# Mutating CDR3 of a nanobody designed against TOM20

The starting design is a 125-residue nanobody (VHH) that meets its target, the mitochondrial import receptor subunit TOM20 homolog, through CDR3. All the structures and binding outcomes here are computed, and none has been measured.

Target sequence: MIGLPDLKDVEAVQKFFLEEVQLGEELLARGDYEKGVDHLSNAVSVCGQPQQLLQVLQQTLPHPVFQMLIQRLPAVRQRFLAGMTAQNLVEDDVE

Starting nanobody: EVQLLESGGGLVQPGGSLRLSCAASGRTFGIAATGWFRQAPGKGREFVATIIGSDGKTYYGDSVKGRFTISRDNSKNTAYLQMNSLRAEDTAVYYCAASTRVFLLKEFDSIYNYWGQGTQVTVSS

Here is the predicted structure of the unmutated complex.
């Protein structure tokens, strides 16, 4: 899943956040922990209060699932950064 | 849309009790959960309690368990927060919040769609 919202659009980011939380929780309920954690990691990566969200997730999720999420966060952040860099690289090439 | 209006705040002595009310109006049939958050001066917003509309299950923040009770009167579209054994650290603005879906993240404020304006509770000798 690569559909990044327009990061300048506050409403788009908020909609993406809620959709990713909803999908993540539905997938966890079905036992698809890998995909569920991926969606929750997306939600954390766009959240304006990531430390507070991680505290709530730690209290809410089973410990093994929370550890999966913590292990996935660096890769998710790197994908977000790579998407942002690709946009900027187009501007650098205009020369 | 849903509008939420808190009432029942005030000044109370330590050990005392207050009951807060949250009256909902508008498209209230879409409310899936109603909760309370509080914010003390200089602090972040803290989860207090939530009640799930479909099954009546209740959830509480650790700091208020055993002292606070959330309840709901569906005939009045009103949720209540009964606060007993009040302490100085309970002093805060209390906000009613409502969501249109039930999330596991019920303690995180950003999953709540609708918010009241807040009511002040002050616990002071």
């Amino acid at each position: 899943m690569i559909g990044l919202p327009d990061l300048k659009d506050v409403e788009a980011v908020q909609k993406f956040f809620l959709e990713e939380v909803q999908l993540g929780e539905e997938l966890l309920a079905r036992g698809d922990y890998e995909k569920g954690v991926d969606h929750l990691s997306n939600a954390v990566s766009v959240c304006g209060q990531p430390q507070q969200l991680l505290q709530v997730l730690q209290q809410t999720l089973p410990h093994p699932v929370f550890q999966m999420l913590i292990q996935r966060l660096p890769a998710v952040r790197q994908r977000f950064l790579a998407g942002m860099t690709a946009q900027n690289l187009v501007e650098d090439d205009v020369e | 849309e849903v509008q939420l209006l808190e009432s029942g705040g005030g000044l109370v002595q330590p050990g005392g009790s207050l009951r807060l009310s949250c009256a909902a109006s508008g498209r209230t049939f879409g409310i899936a959960a109603t909760g309370w958050f509080r914010q003390a001066p200089g602090k972040g917003r803290e989860f207090v309690a939530t009640i799930i509309g479909s099954d009546g299950k209740t959830y509480y923040g650790d700091s208020v368990k055993g002292r606070f009770t959330i309840s709901r009167d569906n005939s009045k579209n009103t949720a209540y927060l009964q606060m007993n054994s009040l302490r100085a650290e309970d002093t805060a603005v209390y906000y009613c919040a409502a969501s249109t879906r039930v999330f596991l993240l019920k303690e995180f404020d950003s999953i709540y769609n609708y918010w009241g304006q807040g009511t002040q509770v002050t616990v002071s000798s």

Numbering runs sequentially along each chain, with no antibody scheme. The nanobody's loop lies across a mostly helical surface. Its Arg101 rests against the target's Gln22 and forms a salt bridge with Glu26, while Phe103 covers Val21, Gln22 and Glu25. The backbones of Leu104 and Leu105 hydrogen-bond to Glu25, with Leu104 also touching Thr60 and Leu105 sitting among Val21, Leu53, Val56 and Leu57. Further along, the nanobody's Phe108 contacts Phe17, Cys47, Gln52, Leu53 and Val56, and its Ser110 lies against Phe17.

Every mutation below is in the nanobody, and the residues it contacts are the target's. Each variant is compared with the parent, meaning the best design so far.

## Asn113 to Glu

Asn113 has no stable contact with the target. With Glu here, the design ranks far better and becomes the parent. Glu113 lies against Leu18, so its extra methylene may help it reach that hydrophobic side chain. Arg101 also shifts, giving up its packing against Gln22 to touch Leu18 and hydrogen-bond to Gln22. Some of the gain could come from that rearrangement.

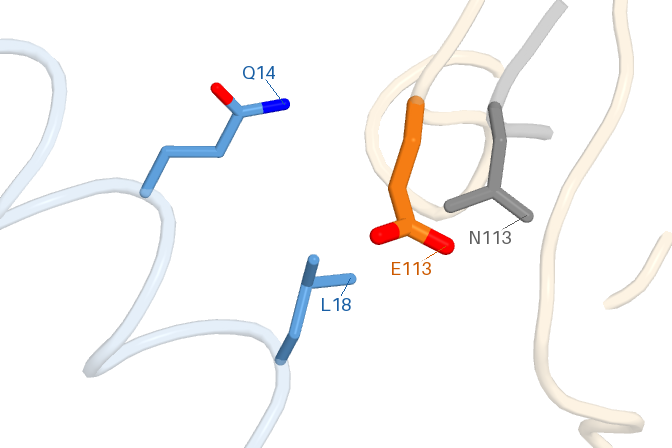
Asn113 to Glu near Gln14 and Leu18, with the old side chain in gray, the new one in orange and target residues in blue. Dashes in these pictures mark polar contacts in a single prediction; some don't hold up in repeat predictions, and the text doesn't count them.

## Phe108 to Tyr

In the new parent, Phe108 nestles among Phe17, Cys47, Gln49, Gln52, Leu53 and Val56. The Tyr variant ranks worse. Its ring stays at the site but loses Gln49 and Val56. The added hydroxyl probably nudges the ring out of place, and burying a polar group is costly without a hydrogen-bond partner.

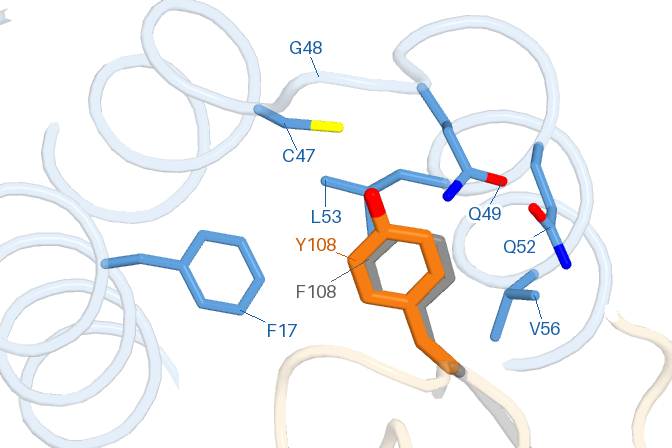
Phe108 to Tyr among Phe17, Cys47, Gln49, Gln52, Leu53 and Val56.

## Ser110 to Ile

Ser110 is a small polar residue against the ring of Phe17. Ile ranks far worse, and the complex has no reliable predicted arrangement. Ile branches at its beta carbon, right beside the backbone, which may interfere with the shape the loop takes here.

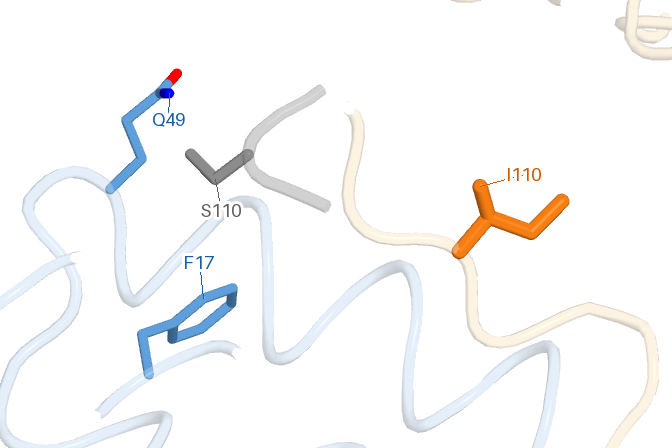
Ser110 to Ile, overlaid on the parent's pose, with Phe17 and Gln49.

## Leu104 to Tyr

The parent's Leu104 leans on Glu25 and hydrogen-bonds to it through the backbone. Putting Tyr here makes the design rank far worse. Both interactions survive, so the contacts don't explain the drop.

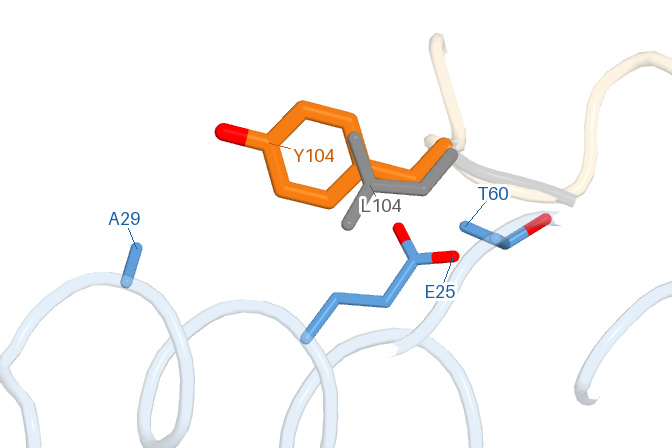
Leu104 to Tyr near Glu25, Ala29 and Thr60.

## Phe103 to Ser

Phe103 spreads over Leu18, Val21, Gln22 and Glu25, along one face of a helix. The Ser variant ranks far worse. It gains a hydrogen bond to Glu25, but the ring's packing is gone, and nearby Leu105 loses both its backbone bond to Glu25 and its contact with Val56. This suggests that the ring also helps seat the rest of the loop.

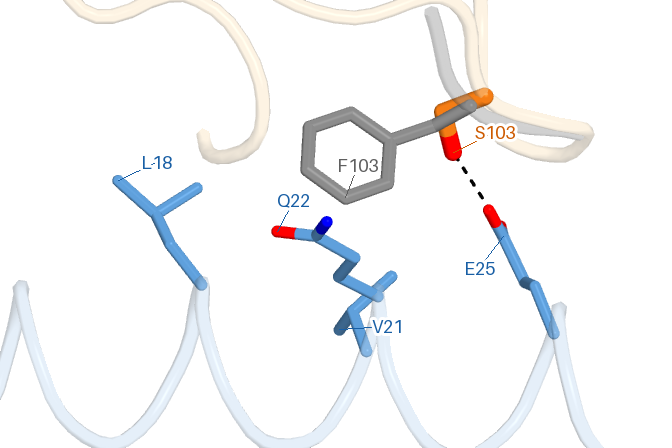
Phe103 to Ser beside Leu18, Val21, Gln22 and Glu25.

## Ser110 to Val

Val is a smaller hydrophobic replacement than Ile for the serine beside Phe17. It too ranks far worse, with no dependable placement on the target. Val and Ile share the beta branch, which strengthens the suspicion that bulk close to the backbone is the trouble.

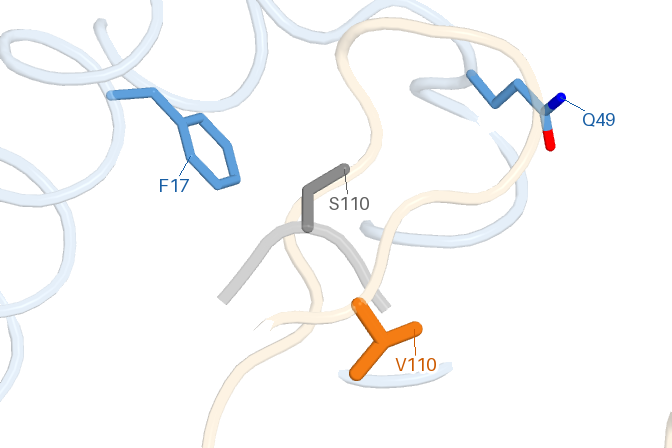
Ser110 to Val near Phe17 and Gln49.

## Phe103 to Gly

This mutation removes the whole side chain covering Leu18, Val21, Gln22 and Glu25. The design ranks far worse, and its position on the target becomes uncertain. Gly presumably leaves the helix face uncovered while making the loop more flexible.

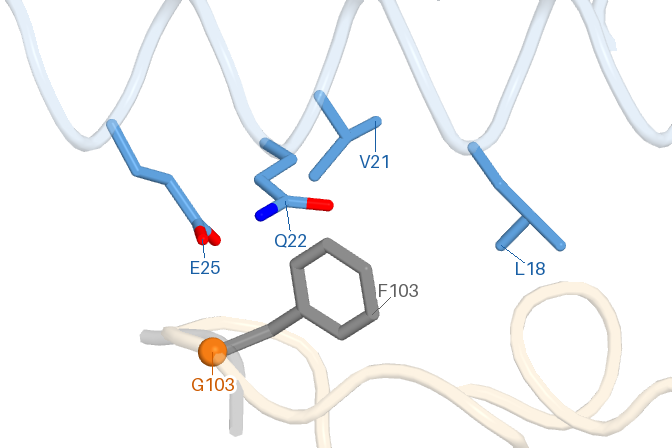
Phe103 to Gly with Leu18, Val21, Gln22 and Glu25.

## Ser110 to Leu

Leu replaces the serine next to Phe17 with an isomer of Ile that branches one carbon farther out. It ranks about the same, and the parent keeps Ser. Leu110 still contacts Phe17. A large side chain evidently can fit, so branch position looks more important than size, although the added hydrophobic surface brings no predicted benefit.

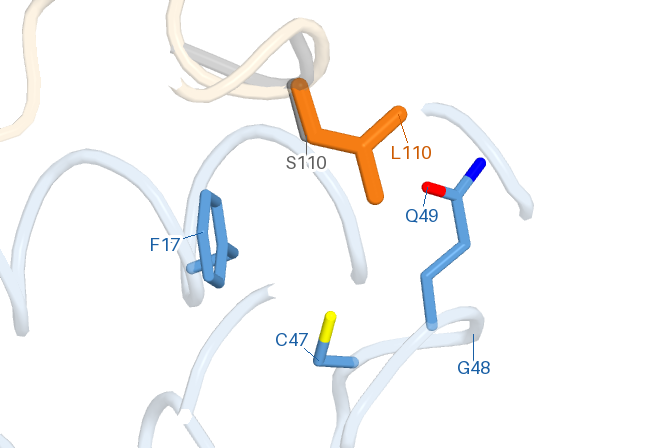
Ser110 to Leu near Phe17, Cys47, Gly48 and Gln49.

## Asp109 to Asn

Asp109 hydrogen-bonds to Gln49, in a loop of the target. Asn, nearly the same shape but neutral, ranks far worse and yields no trustworthy model of the complex. A carboxylate is a stronger hydrogen-bond acceptor than an amide, so this bond may depend on the charge. Asp could also be supporting CDR3's own conformation.

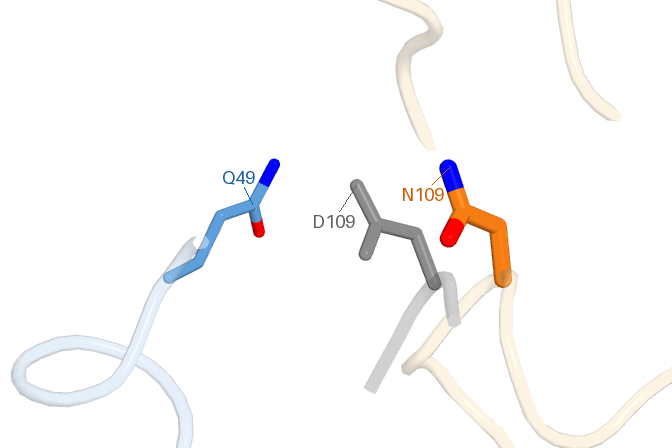
Asp109 to Asn beside Gln49.

## Phe103 to Ile

Ile keeps a hydrophobic side chain where Phe103 meets Leu18, Val21, Gln22 and Glu25. The result ranks far worse, without a well-defined docking position. Taken with Ser and Gly, this suggests that the site needs the reach and flat face of a ring, and that hydrophobicity alone is not enough.

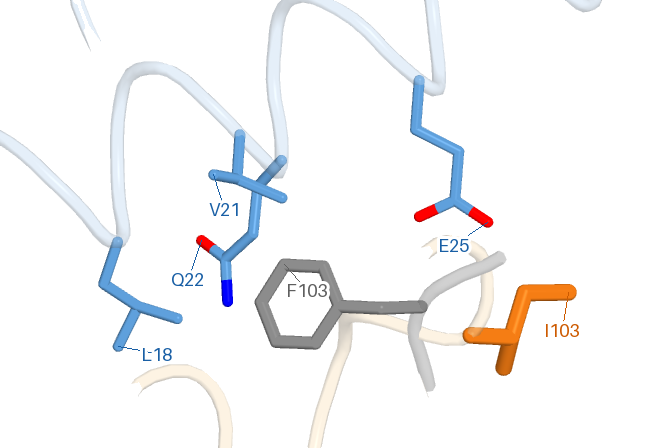
Phe103 to Ile alongside Leu18, Val21, Gln22 and Glu25.

## Leu104 to Phe

Here a ring without a hydroxyl replaces the leucine that rests on Glu25 and bonds to it through the backbone. Phe ranks worse, though the drop is smaller than with Tyr. It keeps both interactions and adds contact with Thr60. The contacts give no reason for the decline, and show that touching more of the target need not improve a design.

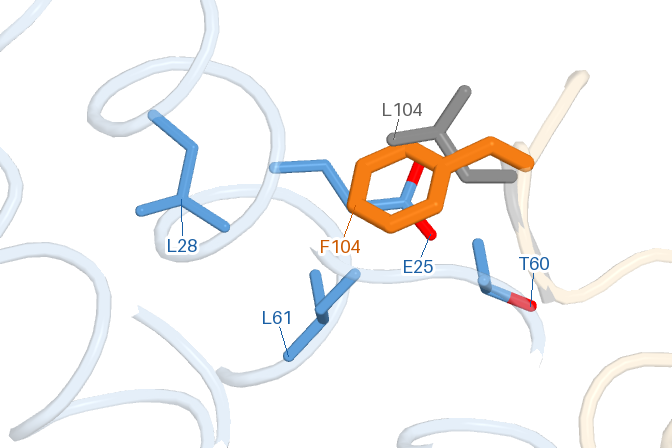
Leu104 to Phe near Glu25, Leu28, Thr60 and Leu61.

## Tyr112 to Trp

Tyr112 only grazes Gln14. With the larger Trp ring, the variant ranks worse and makes no lasting target contact at this position. So faint a contact is a thin explanation, and the cost may instead lie in how the ring fits within the nanobody.

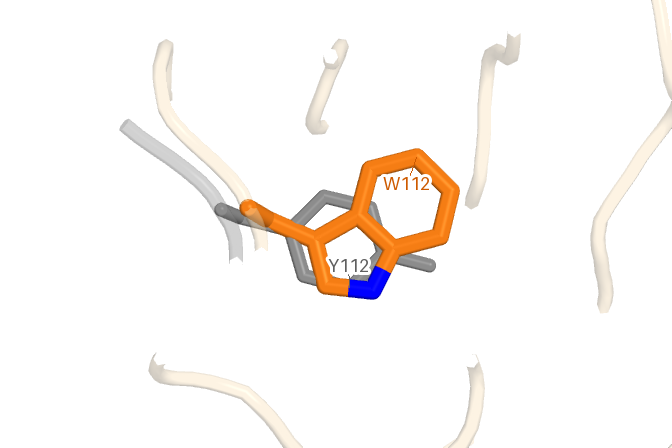
Tyr112 to Trp, with no target residue close enough to be drawn.

## Leu105 to Met

Leu105 sits in the hydrophobic patch of Val21, Leu53, Val56 and Leu57, with its backbone bonded to Glu25. Met ranks worse. It holds on to the hydrogen bond and most of the patch but loses Val56. Leucine's forked tip probably fills this space better than a slimmer, more flexible chain.

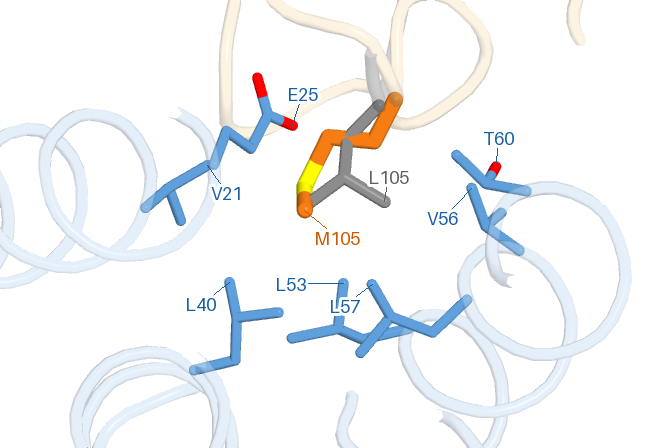
Leu105 to Met among Val21, Glu25, Leu53, Val56 and Leu57.

## Arg101 to Asn

Arg101 lies along Leu18 and hydrogen-bonds to Gln22. Shortening it to Asn gives a design that ranks worse. Asn101 just brushes Gln22, with neither the hydrogen bond nor the Leu18 contact. It is likely too short to do what Arg does with a long nonpolar stem and a polar tip.

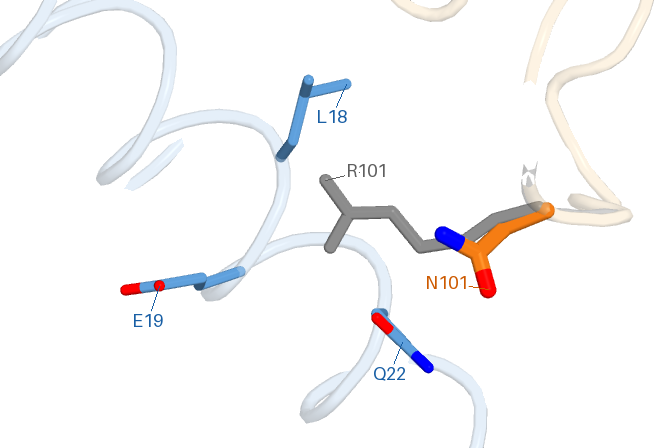
Arg101 to Asn near Leu18, Glu19 and Gln22.

## Arg101 to Ile

This time the arginine spanning Leu18 and Gln22 becomes purely hydrophobic. Ile ranks far worse, and no convincing pose emerges. Its side chain cannot hydrogen-bond to Gln22 and, like Asn, lacks the reach and charge of Arg. A positive charge may also suit this helix, which carries Glu19 and Glu26.

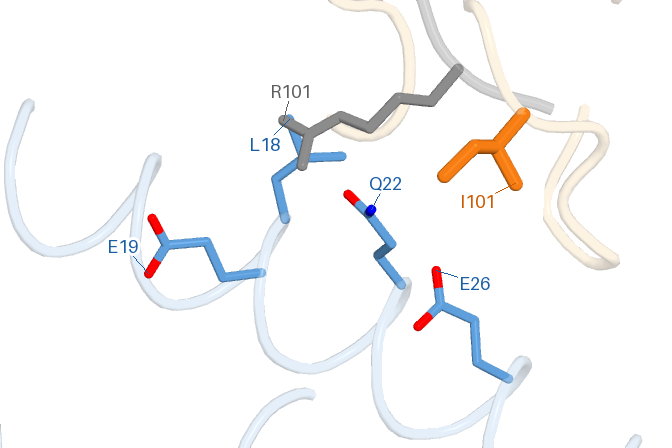
Arg101 to Ile with Leu18, Glu19, Gln22 and Glu26.

## Leu105 to Pro

Pro alters both the side chain that contacts Val21, Leu53, Val56 and Leu57 and the backbone that bonds to Glu25. The variant ranks far worse, with its placement left unresolved. Proline has no backbone NH to donate, restricts the loop's geometry and reaches less far than Leu. Any of these could contribute.

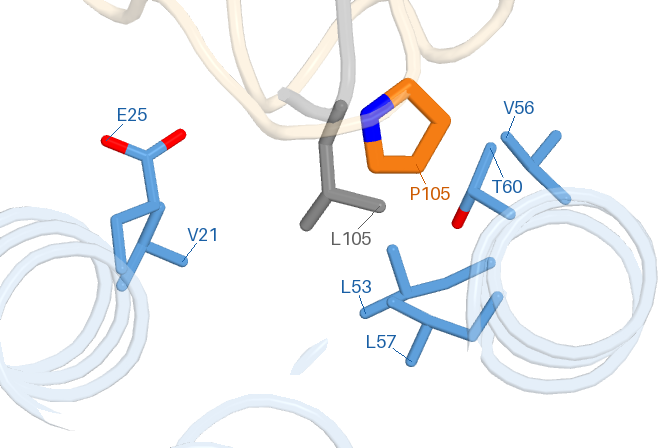
Leu105 to Pro amid Val21, Glu25, Leu53, Val56, Leu57 and Thr60.

## Leu104 to Arg

Leu104 touches the acidic Glu25 and bonds to it through the backbone, and Arg puts a positive charge next to it. This ranks worse. The same interactions remain, and no salt bridge appears. Tyr, Phe and Arg are all larger than Leu, so a compact side chain may suit the loop, but the contacts don't settle it.

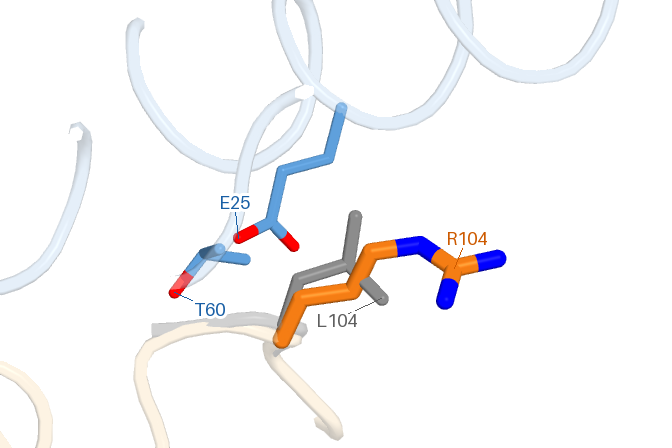
Leu104 to Arg near Glu25 and Thr60.

## Ser110 to Gly

Gly strips away the serine side chain that rests against Phe17. The variant ranks better and becomes the parent, carrying Glu113 with it. Gly110 only skims Phe17 and Leu18, so extra packing is an unlikely cause. Backbone freedom would fit the whole series: flexible Gly is favored, Ser and Leu are tolerated, and the more restrictive Val and Ile fare badly.

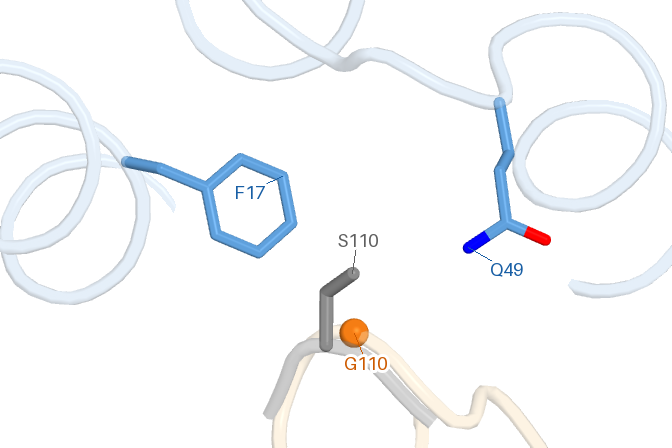
Ser110 to Gly near Phe17 and Gln49.

## Ile111 to Leu

In the Gly110 parent, Ile111 makes only glancing contact with Phe17 and Leu18. Leu ranks about the same, so Ile stays. Leu111 settles against Phe17 and Val21, but that closer contact gives no net gain in predicted binding.

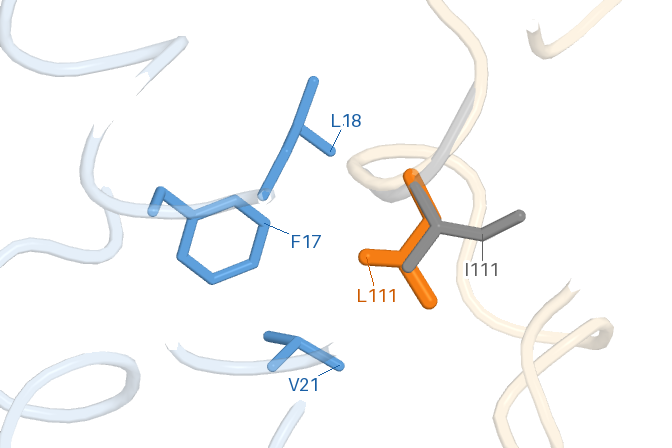
Ile111 to Leu beside Phe17, Leu18 and Val21.

## The resulting design

The best design overall carries Asn113 to Glu and Ser110 to Gly. It ranks far better than the start, and its interface is predicted with confidence.

Final nanobody: EVQLLESGGGLVQPGGSLRLSCAASGRTFGIAATGWFRQAPGKGREFVATIIGSDGKTYYGDSVKGRFTISRDNSKNTAYLQMNSLRAEDTAVYYCAASTRVFLLKEFDGIYEYWGQGTQVTVSS

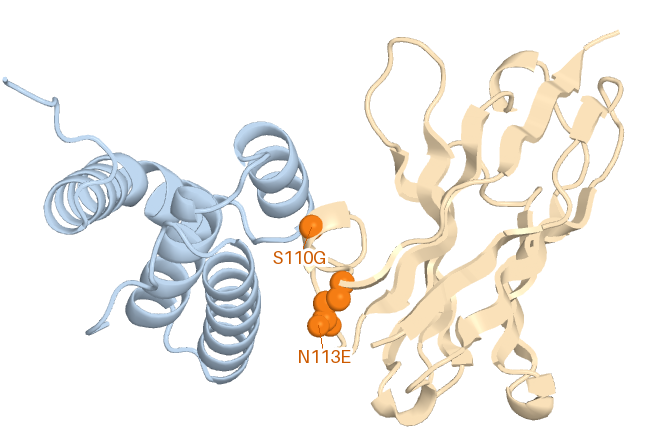
The whole final complex, with the target in pale blue, the nanobody in pale orange and the side chains that differ from the start as orange spheres.

## What this target wants from a binder

The predictions favor a loop that sets well-fitted hydrophobic side chains against TOM20's helices. In the final nanobody, Phe103 covers the target's Leu18, Val21, Gln22 and Glu25. Leu105 meets Val21, Val56, Leu57 and Thr60, and Phe108 occupies the site lined by Phe17, Cys47, Gln49, Gln52, Leu53 and Val56. Smaller residues at 103, Met or Pro at 105 and an added hydroxyl at 108 are all disfavored.

Around that core, the predictions favor backbone hydrogen bonds from the nanobody's 104 and 105 to the target's Glu25, with Leu at 104 over the larger residues tried. They also favor Arg101 reaching Leu18 and Gln22, a charged Asp109 facing Gln49, and Glu113 against Leu18.

At the nanobody's position 110, Gly ranks best and beta-branched side chains are the ones to avoid. Position 111 accepts Ile or Leu, and 112 does better with Tyr than Trp. In these models, leaving the loop free to seat its main side chains seems to matter more than adding hydrophobic bulk around them.